Mutating an antibody Fv against a 2Fe-2S ferredoxin

The target was a 2Fe-2S ferredoxin from Roseobacteraceae.

Target sequence (residues unprefixed): MPLIKFVEADGKETEAEVSVGGTVMQAAIDVGVAGIIAECGGSCACGTCHCYIDAPWREKLTPARDNEVGMLEFVIDPATESRLSCQLTVDESMDGMIVRVPDTQT

Starting Fv (heavy chain H:, light chain L:, each numbered sequentially): VH: QITLKESGPTLVKPTQTLTLTCTFSGFSLSDDMIVISWIRQPPGKALEWLASILSEKLKANNPSLKSRLTVTKDTSKNQVVLTMTNMDPVDTATYYCARRELDEDQAIPDGIWGQGTLVTVSS VL: DIQMTQSPSSLSTSVGDRVTITCRASQDIYYYAAWYQQKPGKAPKLLIYAADNLESGVASRFSGSGSGTDFTFTISSLQPEDVATYFCQQYYIRPRTFGQGTKLEIK

The two are predicted to dock like this:
Amino acid sequence: MPLIKFVEADGKETEAEVSVGGTVMQAAIDVGVAGIIAECGGSCACGTCHCYIDAPWREKLTPARDNEVGMLEFVIDPATESRLSCQLTVDESMDGMIVRVPDTQT
Amino acid sequence: QITLKESGPTLVKPTQTLTLTCTFSGFSLSDDMIVISWIRQPPGKALEWLASILSEKLKANNPSLKSRLTVTKDTSKNQVVLTMTNMDPVDTATYYCARRELDEDQAIPDGIWGQGTLVTVSS
Amino acid sequence: DIQMTQSPSSLSTSVGDRVTITCRASQDIYYYAAWYQQKPGKAPKLLIYAADNLESGVASRFSGSGSGTDFTFTISSLQPEDVATYFCQQYYIRPRTFGQGTKLEIK
Repeated sequence: MPLIKFVEADGKETEAEVSVGGTVMQAAIDVGVAGIIAECGGSCACGTCHCYIDAPWREKLTPARDNEVGMLEFVIDPATESRLSCQLTVDESMDGMIVRVPDTQT
Repeated sequence: QITLKESGPTLVKPTQTLTLTCTFSGFSLSDDMIVISWIRQPPGKALEWLASILSEKLKANNPSLKSRLTVTKDTSKNQVVLTMTNMDPVDTATYYCARRELDEDQAIPDGIWGQGTLVTVSS
Repeated sequence: DIQMTQSPSSLSTSVGDRVTITCRASQDIYYYAAWYQQKPGKAPKLLIYAADNLESGVASRFSGSGSGTDFTFTISSLQPEDVATYFCQQYYIRPRTFGQGTKLEIK
């Protein structure tokens, strides 16, 4: 039961318990994080599930696949720490992971 | 056979706005996995990426030129249009449009290029 | 912006020789490197993508290698038609950036 902490741009923090195998995107939707829109429902066809994962968590993640890297070109305010939350499948190593939510997705 | 062709003025005066059109055949822009990019090459210099468009909601501009660039997609005409404001002699270059597909299994950059169009900016 | 530093800037060698061109990224780009060939008056032609994948229809004498920050492009046996300028490119993080090019000639 990894616990994920979402931090929105205004500083609002929301925690979600996520089953191993679930996605960070679905966790954000389930607990009502406003900044994760997910217009495409997690199909990696839009940038509205964009989030930031900082060190040390970023180094523990499975590297982004080619379709995620390609879609990240189009997100708002891309950075080295950018990921698509729909592509982050939760495992036990992610317990306590902090997910920063961008100010806007559009 | 997939082809791209750039069209627009070849001579522009400083401060004017450049409008270039990339016209496609052999595929439809309504395919949601097709990225069109604009790249330029000043004479004797390196290629410079300008902008890319996947859809009207999914665009990217080179930050160094962001305020000057607008890219739009007209699927009914199978065209992508680049607008670049406040042209200067340093913007003299060959302008290319190029196509790539987003692919889950392959990181493919721009693989299909138009022939390019030389735009000269001078008084 | 990620700088792509290409070496050498020019190279003159003989038909049949092995040609090696290198490119260094200013930061980690994983395997998101490409190599292009450009002949005078022509658009760039993609040869290598994802560091070491040969584009369809490209001759097998062309190859690429590397990951992270250091990338190598090789022509195993130079042919007369390979006279061109060669560019590396990163496409990991925008803006996509290109090396300054290597002009390849036959002496």

All structures and binding outcomes here were computed, and none was measured.

The first mutant was H:I53T/H:E104R. In the starting design, which served as parent, H:I53 in CDR-H2 grazed F74 and H:E104 in CDR-H3 grazed D66 and N67. The mutant showed about the same predicted binding. H:T53 stayed on the fringe of F74 and H:R104 only brushed N67, so both probably lay too far out for polarity or charge to matter.

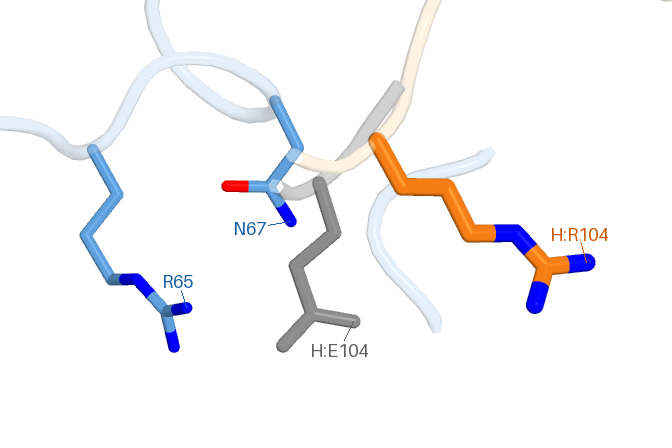
H:E104R with target R65 and N67, the old side chain in gray, the new one in orange and the target's residues in blue. Throughout, dashed lines are the polar contacts of just the one model drawn; some don't hold up in repeat predictions, and the text doesn't count them.

L:R96K replaced a CDR-L3 arginine that formed a salt bridge with E73. Computed binding strength seemed level with the parent's. Lysine kept the bridge, suggesting that either positive side chain could serve here.

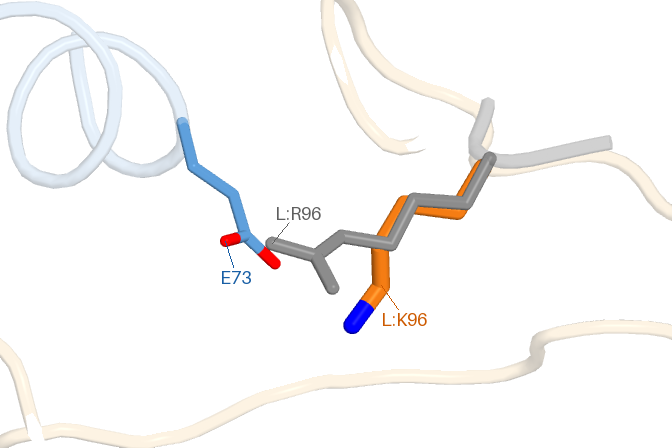
L:R96K with target E73.

H:K57R/H:K59E changed CDR-H2 lysines in marginal contact with E39 and F74, respectively. The prediction was that it left binding essentially unchanged. H:R57 made a salt bridge to E39, and L:Q27 gained a hydrogen bond to T80. These new contacts brought no evident benefit, and the starting design remained the parent.

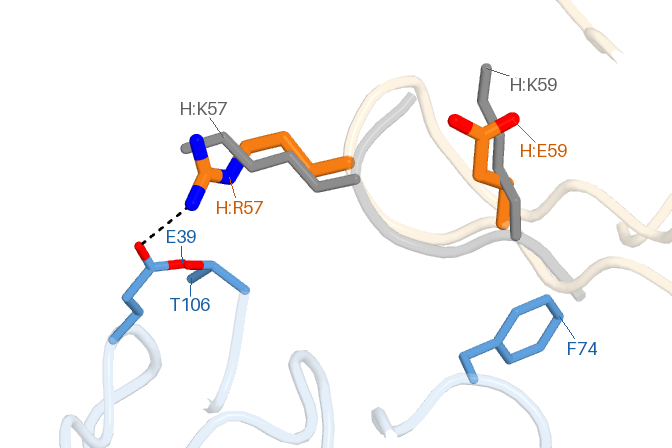
H:K57R/H:K59E with target E39, F74 and T106.

L:R94A removed a CDR-L3 arginine that hydrogen-bonded to the E73 backbone and lay against E73 and P78. Introduced into the parent, it produced a predicted gain in binding and was carried forward. Alanine still touched E73, and L:Q27 picked up a hydrogen bond to T80. That bond had also appeared in the previous mutant without benefit, so the likelier explanation was that accommodating the long arginine cost more than its contacts returned.

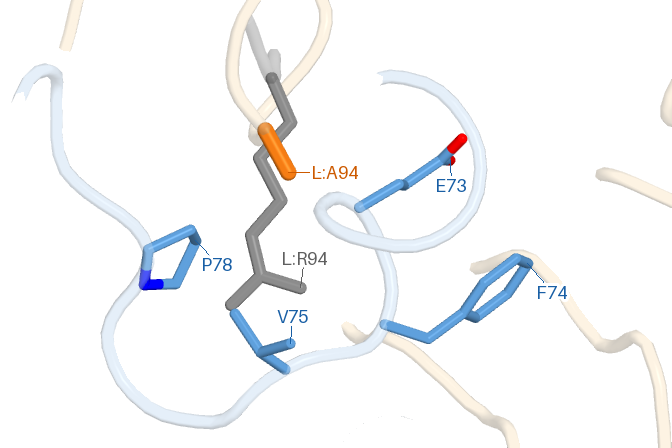
L:R94A with target E73, F74, V75 and P78.

L:Y31R/L:Y32L replaced CDR-L1 tyrosines that each rested against D66 and hydrogen-bonded to it, with L:Y32 also touching V69. In the model it looked like a worse binder than the parent. L:R31 found no stable partner, L:L32 kept only V69, and L:I93 lost contact with P78. Losing the hydrogen bonds to D66 was the probable cost, which a nearby positive charge did not repay.

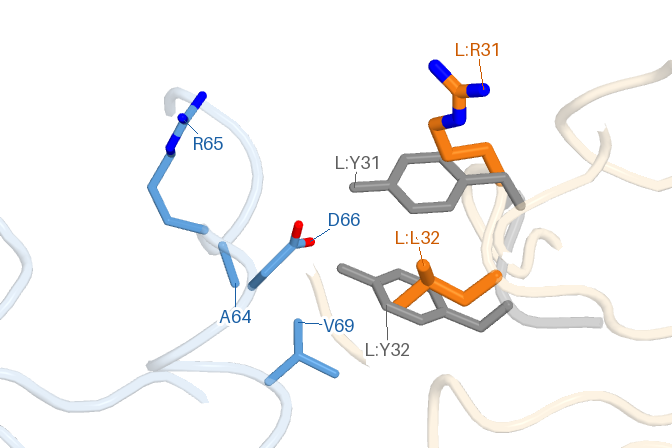
L:Y31R/L:Y32L with target A64, R65, D66 and V69.

L:I93P altered the CDR-L3 isoleucine that lay along target loop residues P78, A79 and T80. The mutant showed reduced predicted binding. Proline reached only T80, and L:Y32 no longer sat snugly against D66. New contacts from H:A107 to V69 and from L:Y92 to L72 did not compensate. Proline covered less of the target loop, and its constrained backbone may also have shifted CDR-L3.

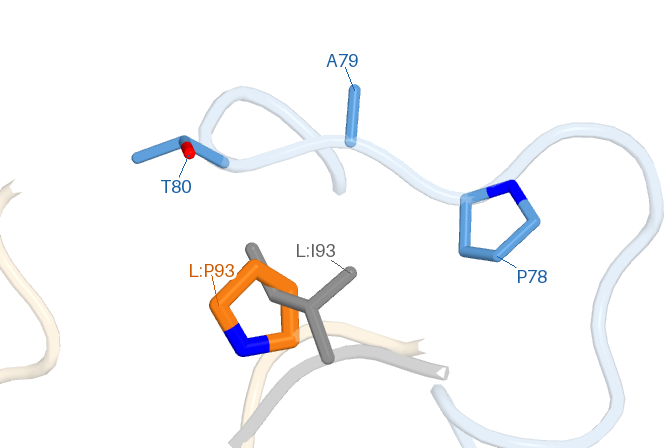
L:I93P with target P78, A79 and T80.

H:A60L/H:D103H changed a CDR-H2 alanine nestled against E73 and F74 and a CDR-H3 aspartate that skimmed D66 and N67. Modelled binding strength seemed far lower than the parent's. Despite its size, H:L60 hardly met E73 or F74. H:H103 formed a backbone-to-backbone hydrogen bond with N67, while L:Y31 lost its close fit against D66. Leucine was plausibly too large for the space beside F74, although neither mutation was tested alone.

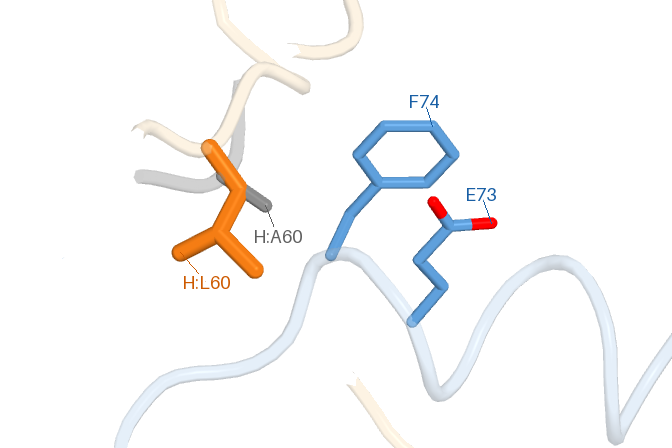
H:A60L with target E73 and F74.

L:Y92F/L:I93V trimmed adjacent CDR-L3 residues, the tyrosine touching V69 and the isoleucine spanning P78, A79 and T80. The prediction was that it strengthened binding, and it became the parent. L:F92 reached T80 as well as V69, L:V93 retained P78 and A79, and H:L58 lost a contact with C46. Shedding a hydroxyl and a methyl group may have let the pair fit the target more comfortably, but their contributions could not be separated.

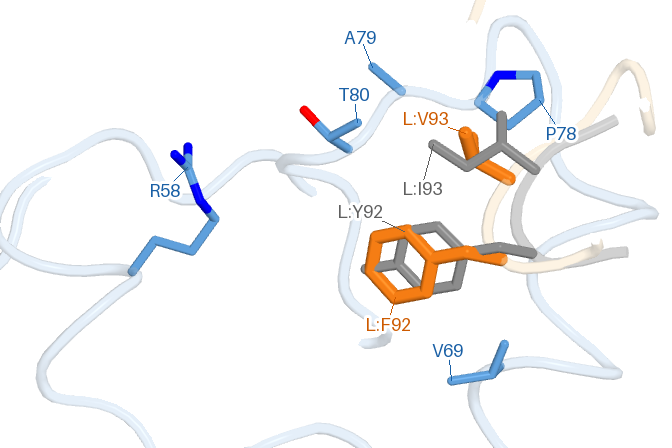
L:Y92F/L:I93V with target R58, V69, P78, A79 and T80.

H:D103E/L:A94T lengthened the aspartate on the margin of D66 and N67 and enlarged the alanine resting on E73. In the parent, the pair produced a loss in computed binding. H:E103 remained marginal and L:T94 still met E73, so the contacts did not explain the result. A preference for a small residue at L:94 would be consistent with both this mutant and L:R94A.

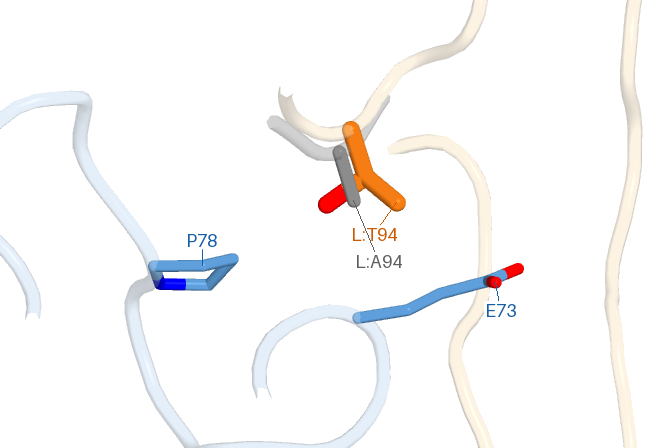
L:A94T with target E73 and P78.

H:S52T/L:V93A changed a CDR-H2 serine that hydrogen-bonded to E73 and touched F74, along with the valine against P78 and A79. It looked like a far worse binder than the parent in the model. H:T52 kept the serine's contacts and also pressed against E73, but H:A60 came away from E73 and F74, and L:A93 had no lasting contact. Crowding by the added methyl, loss of the valine's grip, or both could have been responsible.

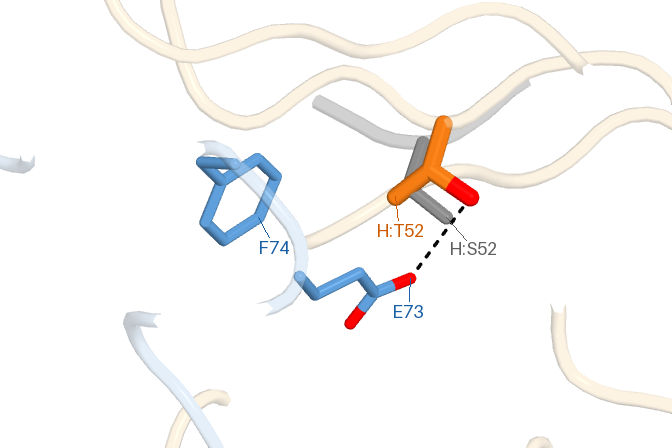
H:S52T with target E73 and F74.

H:Q106E put an acid in place of a CDR-H3 glutamine that only brushed D66. The mutant showed essentially unchanged predicted binding and was not kept. Glutamate was just as loosely associated with D66, presumably too loosely for the like charges to matter.

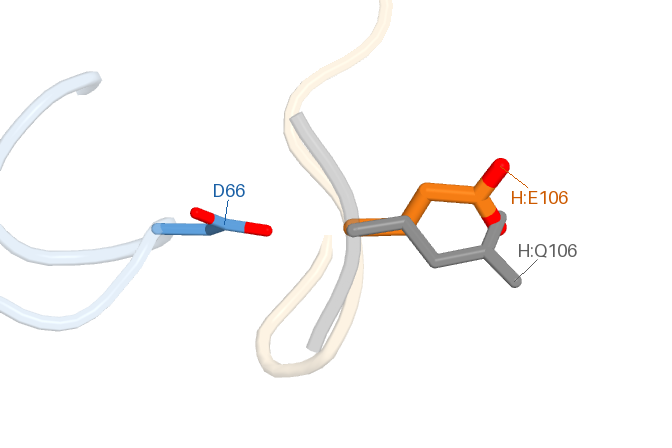
H:Q106E with target D66.

H:Q106P/H:A107E changed the same peripheral glutamine and its neighbour, an alanine that sat against D66 and hydrogen-bonded to it through the backbone. Predicted binding strength seemed lower than the parent's. H:P106 grazed D66, and H:E107 only grazed D66 and G70. L:Y31 and L:Y32 lost their hydrogen bonds to D66, while the acidic H:D105 moved up against it and L:Y30 gained a contact with P63. Added negative charge, a loop reshaped by proline, or both probably disrupted the network around D66.

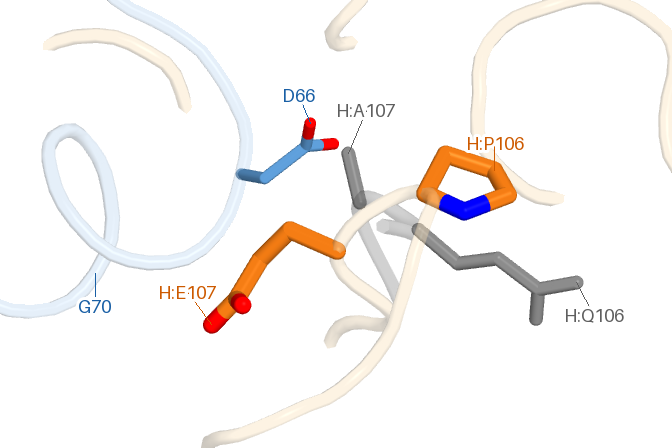
H:Q106P/H:A107E with target D66 and G70.

H:A107Y/L:Y31K replaced an alanine and a tyrosine that each touched D66 and hydrogen-bonded to it. Introduced into the parent, the pair produced a predicted gain in binding and was carried forward. H:Y107 preserved the backbone hydrogen bond and lay across D66, V69 and G70, while L:K31 formed a salt bridge with D66. H:R100 gained a hydrogen bond to the G70 backbone as H:L102 left G70. Broader coverage of the helix and charge pairing were both plausible contributors. Arginine at L:31 had made no such bridge, perhaps because L:Y32 had been replaced alongside it.

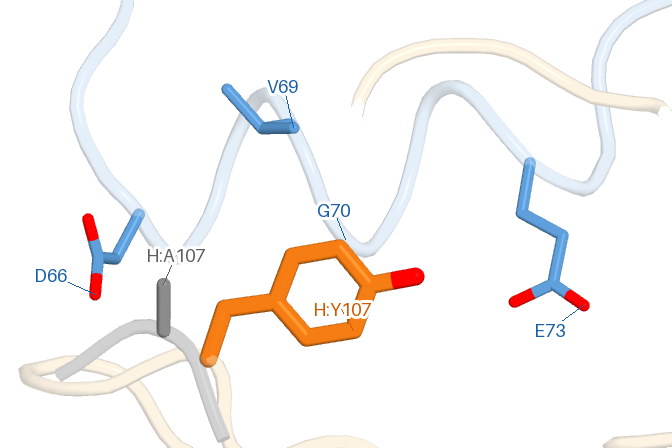
H:A107Y with target D66, V69, G70 and E73.

L:Q27M/L:V93F changed the CDR-L1 glutamine hydrogen-bonded to T80 and the valine on P78 and A79. As modelled, it looked like a worse binder than the parent. L:M27 touched T80 without the hydrogen bond, and L:F93 spread over P78, A79 and T80 while L:F92 lost T80. H:Y107 gained a hydrogen bond to E73, but H:R100 lost its bond to G70. The added hydrophobic bulk apparently did not make up for the interactions it displaced.

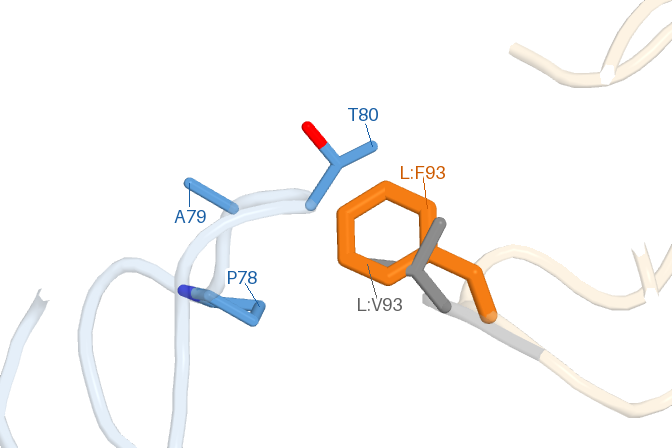
L:V93F with target P78, A79 and T80.

H:I53E/H:L58P altered CDR-H2 at the isoleucine bordering F74 and at a leucine that, in this parent, lay against C46, M71 and F74. The prediction was that it weakened binding. Both new residues made only glancing contact with F74, and although H:L54 picked up M71, H:R100 lost its bond to G70. Since H:53 had tolerated threonine, losing the leucine from this hydrophobic patch seemed the likelier cause, though a cost from the new charge could not be excluded.

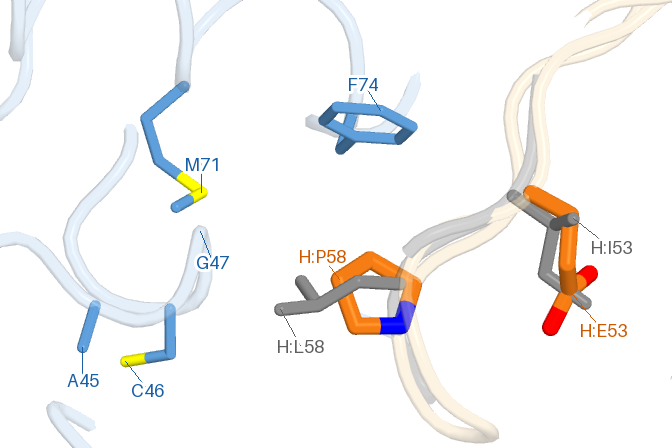
H:I53E/H:L58P with target A45, C46, G47, M71 and F74.

H:Q106E came up again, now beside H:Y107, with the glutamine still at the edge of D66. In this parent it produced no appreciable change in computed binding and was not retained. Glutamate again scarcely met D66, which supported reading this side chain as peripheral.

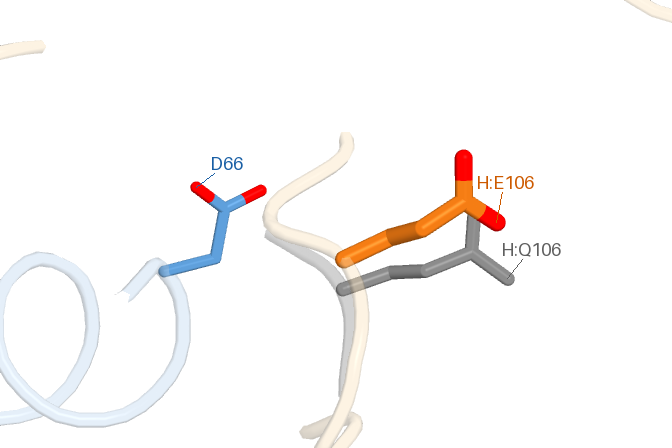
H:Q106E with target D66.

L:F92L/L:A94K replaced the phenylalanine on V69 and T80 and the alanine that by now only skimmed E73 and P78. The modelled mutant looked like a far worse binder than the parent. L:K94 hydrogen-bonded to the E73 backbone and touched P78, much as the original arginine had. However, L:L92 hardly reached V69, L:V93 lost P78 and A79, and L:Q27 lost its bond to T80. A long residue at L:94, the missing ring at L:92, or both may have unseated CDR-L3.

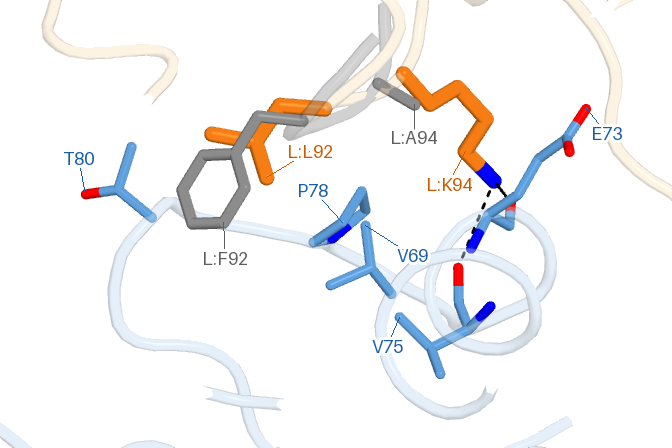
L:F92L/L:A94K with target V69, E73, V75, P78 and T80.

H:K59W/H:Y107R changed the lysine on the fringe of F74 and the tyrosine covering D66, V69 and G70. Predicted binding strength seemed far lower than the parent's. H:W59 stayed on the fringe. H:R107 touched D66 and G70 and formed a salt bridge with E73, but gave up V69 and the backbone hydrogen bond to D66, and H:R100 lost its bond to G70. H:Y107R was the likelier cause, perhaps because another bridge added little at an acid already paired with H:R100 and L:R96.

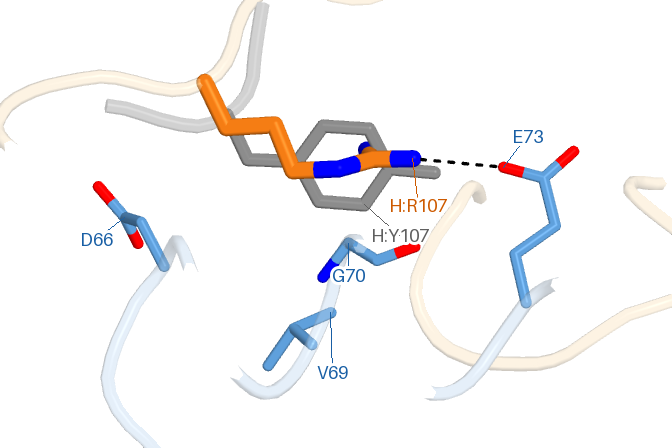
H:Y107R with target D66, V69, G70 and E73.

The best design overall carried H:A107Y/L:Y31K/L:Y92F/L:I93V/L:R94A. It was predicted to bind far better than the starting Fv, and its interface was modelled with confidence.

Final sequence: VH: QITLKESGPTLVKPTQTLTLTCTFSGFSLSDDMIVISWIRQPPGKALEWLASILSEKLKANNPSLKSRLTVTKDTSKNQVVLTMTNMDPVDTATYYCARRELDEDQYIPDGIWGQGTLVTVSS VL: DIQMTQSPSSLSTSVGDRVTITCRASQDIYKYAAWYQQKPGKAPKLLIYAADNLESGVASRFSGSGSGTDFTFTISSLQPEDVATYFCQQYFVAPRTFGQGTKLEIK

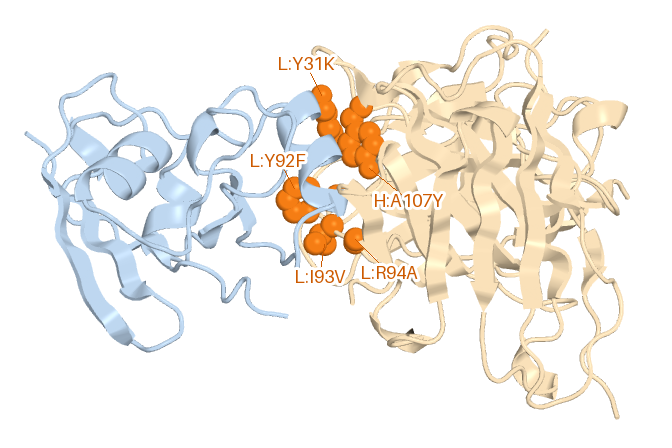
The whole final complex, with the target in pale blue, the binder in pale orange and the side chains that differ from the start as orange spheres.

Taken together, the predictions favored a binder that met the target's helical acids, D66 and E73, with well-placed positive charges and hydrogen bond donors. D66 was held by L:K31, L:Y32 and the backbone hydrogen bond from H:107, where tyrosine also covered V69 and G70. E73 was held by H:S52, H:R100 and either arginine or lysine at L:96. The hydrophobic patch around F74 suited H:V35, H:L54 and H:L58, with small residues at H:52 and H:60. Toward the P78 to T80 loop, the preferred combination was phenylalanine at L:92, a modest branched side chain such as valine at L:93, alanine at L:94 and a hydrogen-bonding glutamine at L:27. Of the gains, only L:R94A was isolated, and the others belonged to pairs.

The predictions disfavored mutants that enlarged H:52, H:60 or L:94, put proline at H:58 or L:93, made L:93 very small or very bulky, or stripped hydrogen bonds from D66, as happened with either charge at H:107. Most of these warnings also rested on paired mutations. Charge changes at the rim, including H:104 and H:106, made little predicted difference, and an added salt bridge was no guarantee of a gain.